The target is the bacterial co-chaperonin GroES.

Target sequence: MSIKPLYDRVVVKRLAAETTSKGGIVIPDKAAEKSTQGEVVAVGDGALLDNGQLRPLSIKVGDRIVFGQYAGSEIKMEGDTYLIIKESDILAVVEQPRAQEKAA

Starting minibinder: SKMKKLELLVLLITIMQGFRDGKISDKEFRRRARGLLTDENKKVYRKLAKEYKNTEDYYMYKTLMAFLNEDFDLMMEYFEKWKKENKRRRQ

Computed backbone of the complex, before any changes:
């Protein structure tokens, strides 16, 4: 299966805002903070440079990322929420084990 | 399947975004859009349209119906409305 966004676009599955695992500690007023983390499910071929070549994206499928609160366009499908965002809207990559790399 | 629906919707959306952003020409946009309209893909796009018809993403339904009718100007008009509503709902 290959979802292929155009150029510098990335498809992210939004993670739930309530990721509290320590005995039910919940961020108060969570309605004021939308989830800003997601797991990358697809990446484009790269940023289109002025010379027509593609600069590969540093983001890879399986990365967990932090993105701007209003980044991209939101797609709801079968109970899941996805975002199509630009690479430039990604604020950080969360360090994770590399198990996903071997599954591809 | 869900993944096929997501694949085809993402392809269409990013082509429309690329045209909107000036990254692909009008000619290239129409070529890519028509290229997506194989008989098999049309079945998936029709299913997607039905699934959005009675939801808050009504403008995506209109976008998909215009796409299926190969009215790419109308498709882009509804796409812009969808993007505005999408952004407004997220604040």

All structures and binding outcomes described here were predicted by computation, and none was measured in an assay.

## Candidate 1: L6Y/T14I/R90M

In the binder's first helix, Leu6 lay against target Ile3, Met77 and Tyr82, while Thr14 sat among target Pro5, Leu6, Arg9 and Ile84, hydrogen-bonding to that leucine's backbone. Arg90, in its fifth helix, bonded to the target backbone from Gln69 to Gly72. Replacing all three was predicted to be strongly deleterious. The binder could no longer be placed reliably, leaving no contacts from which to assign blame.

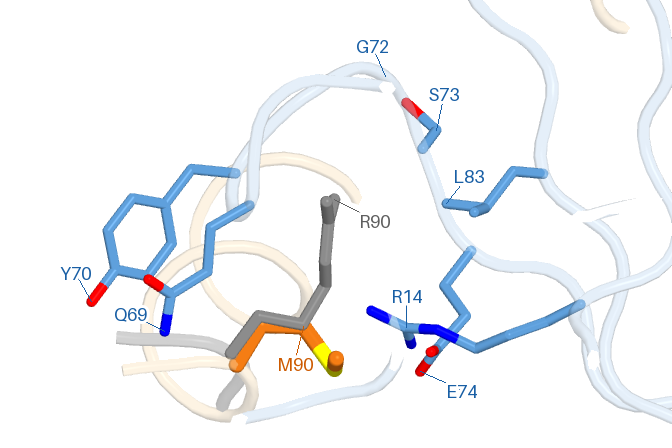
R90M is overlaid on the earlier design's pose near target Gln69, Tyr70 and Glu74, with the old side chain gray, the new one orange and target residues blue. Only one of the repeated predictions is pictured each time, with dashes for its possible hydrogen bonds; the discussion ignores those that don't recur across predictions.

## Candidate 2: I15T/S25G

Binder Ile15, in the first helix, only grazed target Leu6, and Ser25 occupied a binder loop with no lasting target contact. The pair was predicted to be beneficial, and this candidate became the working design. Thr15 remained just as peripheral and Gly25 found no partner, so the contacts did not explain the gain.

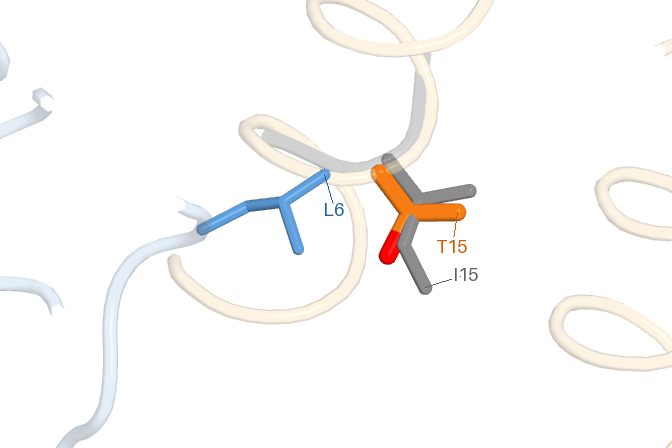
I15T is shown beside target Leu6.

## Candidate 3: R32K/R90T

Arg32, in the binder's second helix, brushed target Leu6 and Tyr7, while Arg90 bonded to the backbone of target Gln69 and Ala71. These substitutions were predicted to be highly deleterious. Lys32 made no stable contact, Thr90 kept only target Glu74, and binder Thr14 lost its backbone hydrogen bond. Threonine was probably too short to reach the target loop, although Lys32 may have contributed.

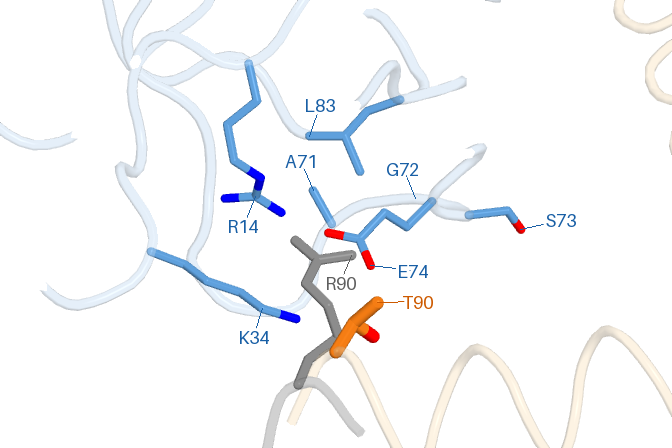
R90T is shown with target Ala71, Gly72 and Glu74.

## Candidate 4: E7Q/Y52R/R90M

Binder Glu7 rested on target Ser2 and Ile3. Tyr52, in the binder's third helix, hydrogen-bonded to the backbone of target Lys76, and Arg90 held the target's Gln69 loop. The prediction was strongly deleterious, and no dependable binding arrangement emerged. Methionine cannot reproduce arginine's hydrogen bonds, a possible cause shared with candidate 1, but neither candidate isolated it.

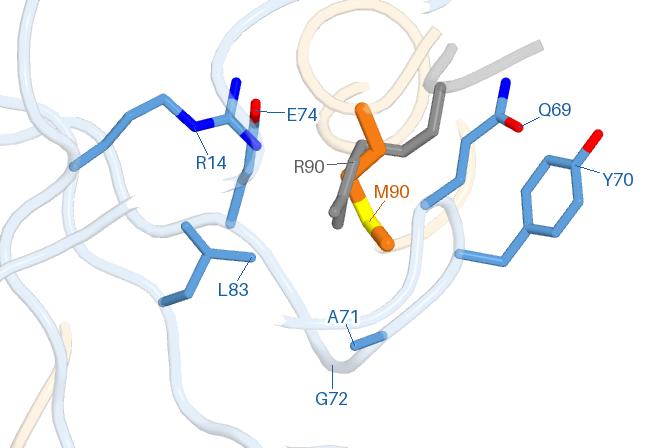
R90M is superposed on the earlier design's pose near target Gln69, Ala71 and Glu74.

## Candidate 5: M3L/E56Q/R90N

Along with Arg90, this candidate replaced binder Met3, which touched target Ile3, and the binder loop residue Glu56, which formed a salt bridge with target Lys76. It was predicted to be deleterious. Leu3 preserved its contact, but Gln56 and Asn90 only skimmed the target. Losing both a charge pair and the bonds to the target loop seemed the likely cost.

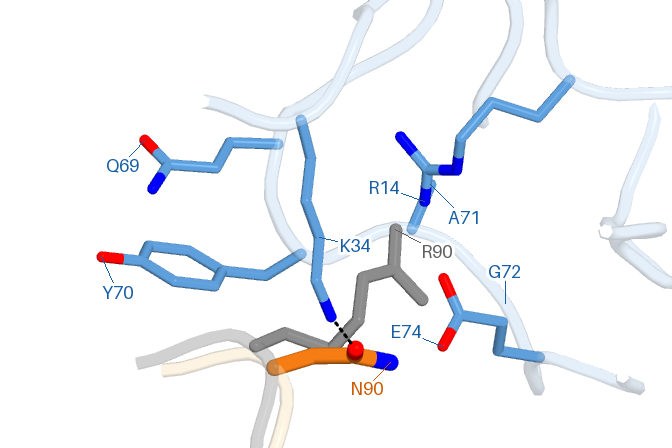
R90N appears beside target Gln69, Tyr70, Gly72 and Glu74.

## Candidate 6: K23Y/E56W/R90N

Lys23, in a binder loop, lay against target Tyr7 and Leu48, while Glu56 and Arg90 engaged target Lys76 and the Gln69 loop. Together the substitutions were predicted to be deleterious. Tyr23 added a hydrogen bond to target Asp8, but Trp56 had no steady partner and Asn90 hardly reached the target. The new bond apparently could not offset those losses.

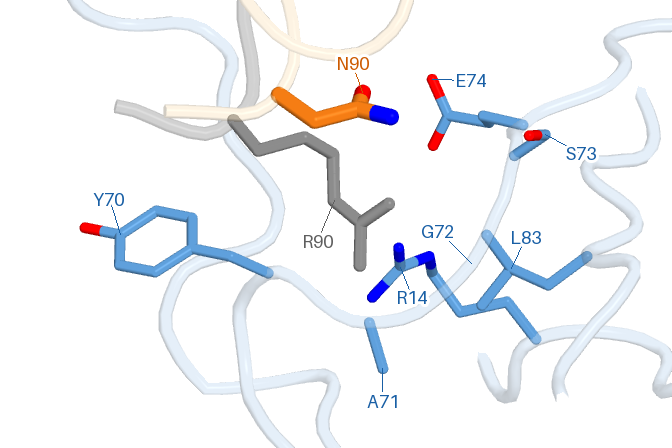
R90N is drawn with target Tyr70, Gly72 and Glu74.

## Candidate 7: V10L/T14Q

Binder Val10 nestled among target Ile3, Pro5 and Val11, one helical turn from Thr14 and its bond to the backbone of target Leu6. Enlarging both was predicted to be severely deleterious. Leu10 traded target Pro5 for Ile84, Gln14 retained only Pro5, and binder Leu6 and Leu9 lost target Ile3 and Ile75, respectively. The longer side chains probably kept the helix from seating closely.

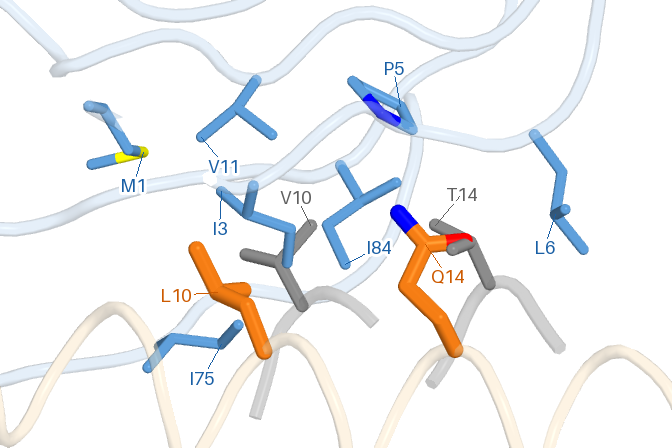
T14Q and V10L are shown among target Ile3, Pro5, Leu6, Val11 and Ile84.

## Candidate 8: Q17D/K23L/K50R

Gln17, in the binder's first helix, hydrogen-bonded to target Arg9. Binder Lys23 touched target Tyr7 and Leu48, and Lys50, in its third helix, had no regular partner. This combination was predicted to be beneficial and was carried into the working design. Asp17 formed a salt bridge with Arg9, Leu23 kept Tyr7, and Arg50 stayed out of contact. The new charge pair was the most plausible reason, though it was not tested alone.

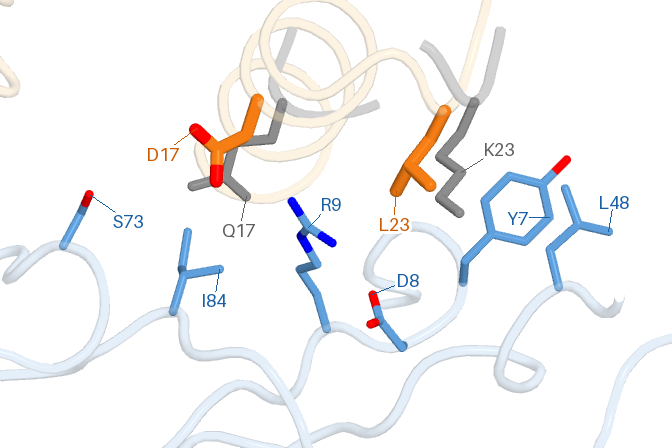
K23L and Q17D are shown with target Tyr7, Arg9 and Leu48.

## Candidate 9: L9V/R90Y

Binder Leu9 met Ile75 on a target strand, and Arg90 now bonded to the backbone of target Ala71 and Gly72. A deleterious effect was predicted. Val9 touched target Met77 instead, and Tyr90 exchanged the backbone bonds for one to target Arg14. Binder Val10 and Thr14 also shed contacts, suggesting a less snug first helix.

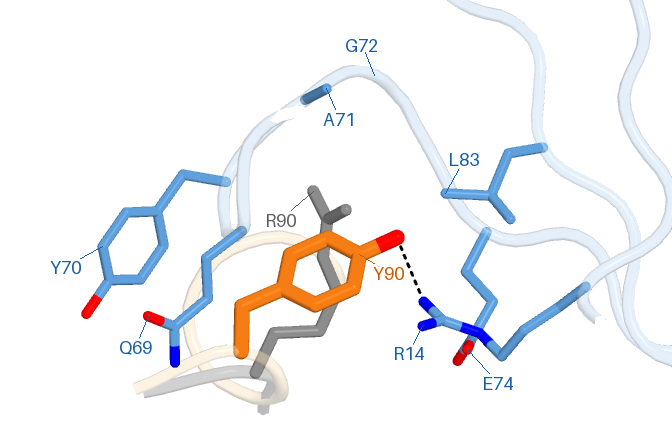
R90Y is shown near target Arg14, Ala71, Gly72 and Glu74.

## Candidate 10: T14L/D17E/R32L

Binder Thr14 bonded to the backbone of target Leu6, Asp17 paired with target Arg9, and Arg32 lightly touched target Leu6 and Tyr7. The candidate was predicted to be strongly deleterious. Glu17 kept the salt bridge, but Leu14 lost the hydrogen bond, Leu32 made no stable contact, and packing loosened along the first helix. A bulkier residue without a hydroxyl at position 14 was the likeliest culprit.

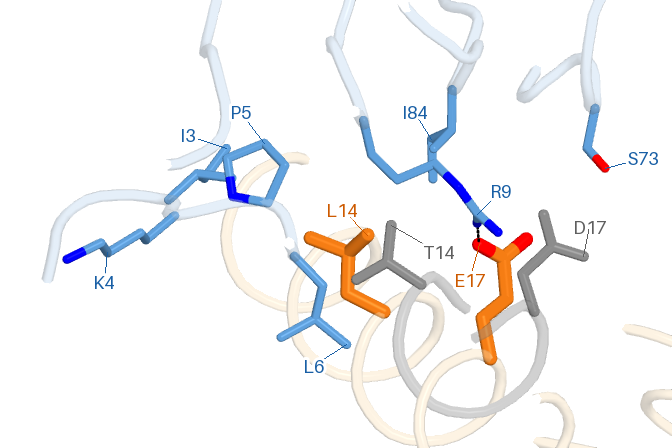
T14L and D17E appear with target Pro5, Leu6 and Arg9.

## Candidate 11: D17L/L23I

Here the substitutions fell on binder Asp17, the partner of target Arg9, and Leu23, which leaned on target Tyr7. They were predicted to be deleterious. Both new residues still reached those partners, but Leu17 could form no salt bridge, and binder Leu9 lost target Ile75. Since the change at position 23 was conservative, the result pointed to the value of charge at position 17.

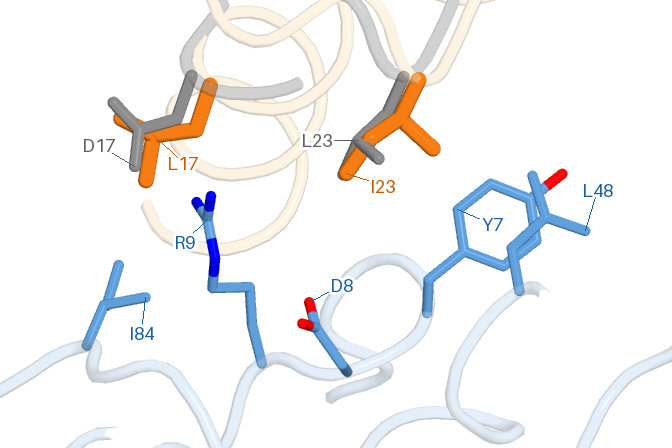
L23I and D17L are drawn beside target Tyr7 and Arg9.

## Candidate 12: M16L/G18A/A33L

Gly18, in the binder's first helix, made only glancing contact with target Leu6, while binder Met16 and Ala33 had no consistent target contact. The three substitutions were predicted to be beneficial and joined the working design. Ala18 settled against target Tyr7, Asp17 added packing with target Arg9, and Leu23 reached target Leu48. Alanine may have filled a small gap and steadied the helix, although Leu16 and Leu33, still off the interface, could have helped within the binder.

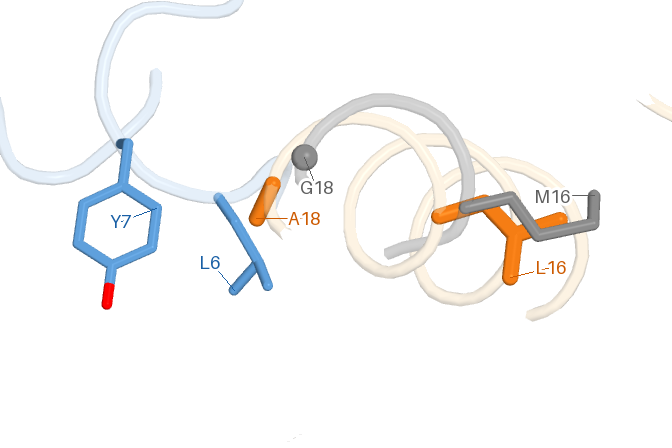
G18A and M16L are shown with target Leu6 and Tyr7.

## Candidate 13: K4I/T14E

Binder Lys4 lay against target Met1, and Thr14 occupied its site among target Pro5, Leu6, Arg9 and Ile84. The predicted effect was highly deleterious. Ile4 kept Met1. Glu14 preserved the backbone hydrogen bond but lost Arg9 and Ile84, and binder Asp17 lost its salt bridge. This suggested that threonine's compact shape mattered as well as its hydrogen bonding.

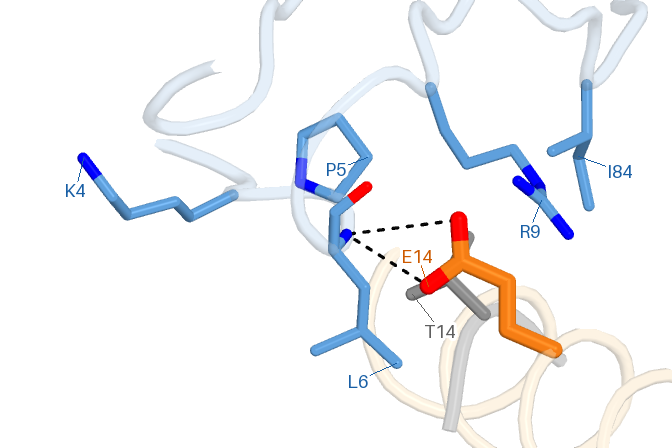
T14E is shown among target Pro5, Leu6, Arg9 and Ile84.

## Candidate 14: M3W/V10I

Binder Met3 covered target Met1 and Ile3, and Val10 fitted against target Ile3, Pro5 and Val11. The larger replacements were predicted to be deleterious. Both kept their partners, and Ile10 even added target Ile84, while binder Arg90 came near the similarly charged target Arg14. Crowding or repulsion was possible, but the contacts offered no clear explanation.

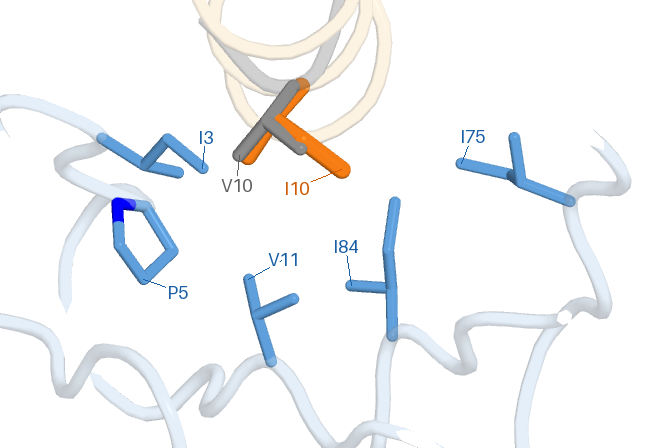
V10I appears with target Ile3, Pro5, Val11 and Ile84.

## Candidate 15: T15F/W82K

Binder Thr15 scarcely met target Leu6, whereas Trp82, in the binder's fifth helix, rested on target Ser73. Changing them was predicted to be severely deleterious. Phe15 pressed against Leu6 and Lys82 bonded to the backbone of target Glu74, but binder Thr14 lost its hydrogen bond and Val10 lost target Pro5. The new contacts seemed to come at the expense of the first helix's fit.

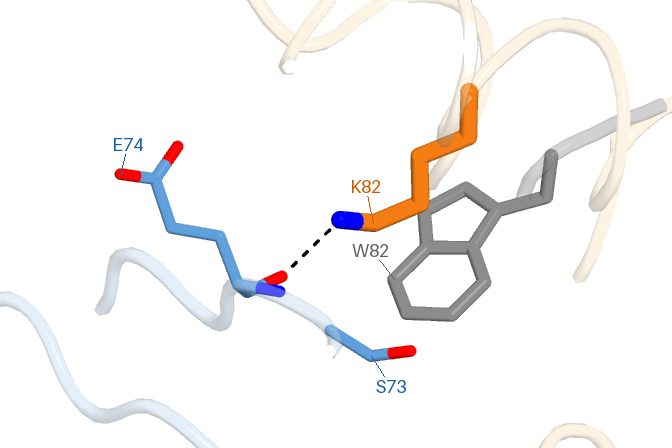
W82K is drawn beside target Ser73 and Glu74.

## Candidate 16: M3R/D21A/E56R

Binder Met3 touched target Met1 and Ile3. Asp21 formed a salt bridge with target Arg9 despite the nearby target Asp8, and Glu56 formed one with target Lys76. The outcome was predicted to be deleterious. Arg3 only brushed Met1, and both bridges disappeared. Removing acidic partners from basic target residues probably hurt, as may the loss of methionine's nonpolar contacts.

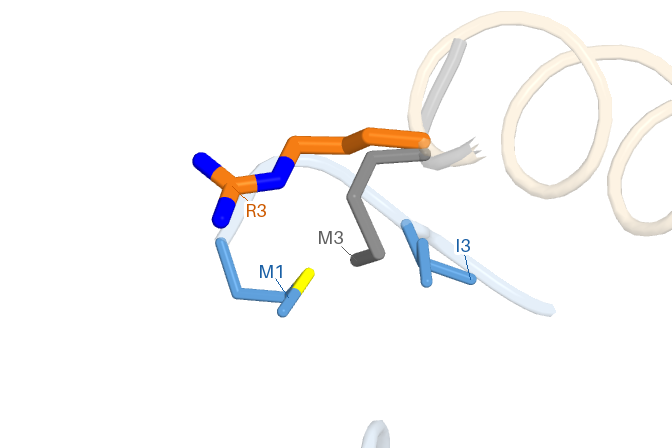
M3R is shown near target Met1 and Ile3.

## Candidate 17: M3W/Y52D/K83Y

Binder Met3 lay on the target's N-terminus, while Tyr52 and Lys83 hydrogen-bonded to the backbone of target Lys76 and to target Ser73, respectively. This set was predicted to be deleterious. Trp3 held its contacts, but both hydrogen bonds vanished, as did that of binder Thr14. A looser hold on the target strand was a reasonable explanation, though Trp3, shared with candidate 14, could not be excluded.

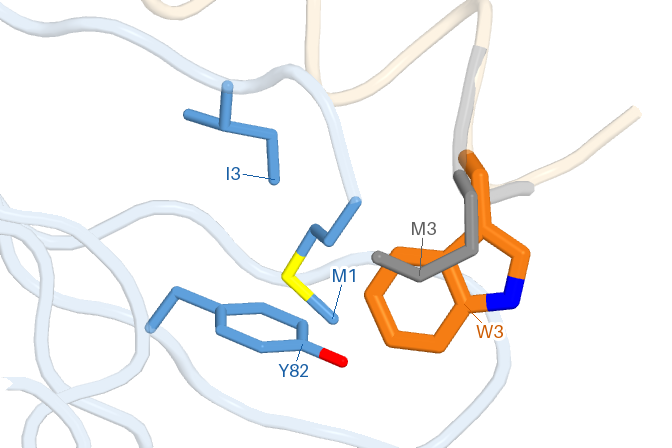
M3W appears with target Met1, Ile3 and Tyr82.

## Candidate 18: I24M/L64I

Ile24, in a binder loop, just reached target Tyr7, and Leu64, in the binder's fourth helix, made no sustained target contact. The pair was predicted to be neutral, and the working design was retained. Met24 only grazed target Leu6 and Tyr7, and Ile64 remained off the interface. Binder Asp21 gained a salt bridge to target Lys86 while Asp17 lost packing with target Arg9, changes that were perhaps minor or offsetting.

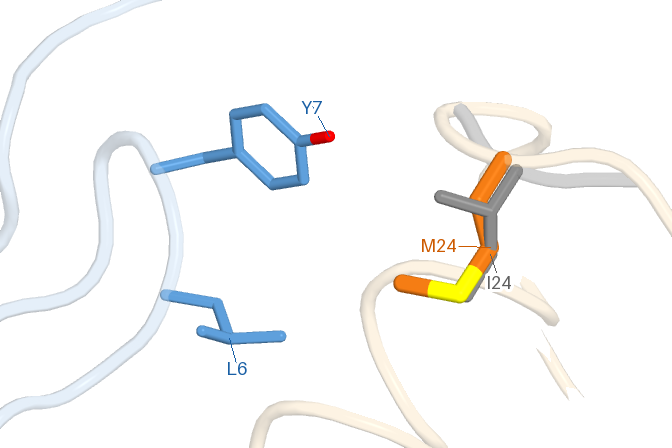
I24M is shown beside target Leu6 and Tyr7.

## What GroES wants from a binder

The best design was candidate 12, carrying I15T/M16L/Q17D/G18A/K23L/S25G/A33L/K50R. Together these substitutions were predicted to be strongly beneficial relative to the start, and the interface was modelled with confidence.

Final sequence: SKMKKLELLVLLITTLDAFRDGLIGDKEFRRRLRGLLTDENKKVYRKLAREYKNTEDYYMYKTLMAFLNEDFDLMMEYFEKWKKENKRRRQ

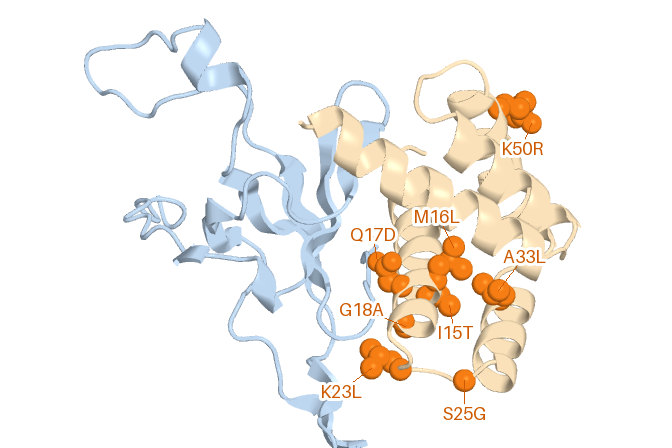
The whole final complex is shown with the target pale blue, the binder pale orange and the side chains that differ from the start as orange spheres.

The predictions favored a closely seated first helix, with nonpolar binder Met3, Leu6, Leu9, Val10 and Ile13 covering target Ile3, Pro5, Val11, Ile75, Met77 and Ile84. Binder position 14 appeared to need a compact hydrogen-bonding side chain, since every candidate that replaced the threonine fared far worse, though always with other substitutions present. Further along, the favored pattern was acidic Asp17 and Asp21 facing target Arg9, with a small Ala18 and a nonpolar Leu23 against target Tyr7.

Along the target segment from Tyr70 to Lys76, the predictions favored keeping binder Tyr52, Asn86 and the long Arg90 as hydrogen-bond partners for the backbone, Glu56 opposite target Lys76, and Trp82 against target Ser73. They disfavored combinations that enlarged binder positions 10 or 14, replaced Arg90, or removed the acidic partners of target Arg9 and Lys76. Extra contacts elsewhere generally brought no predicted benefit when the first helix lost its fit.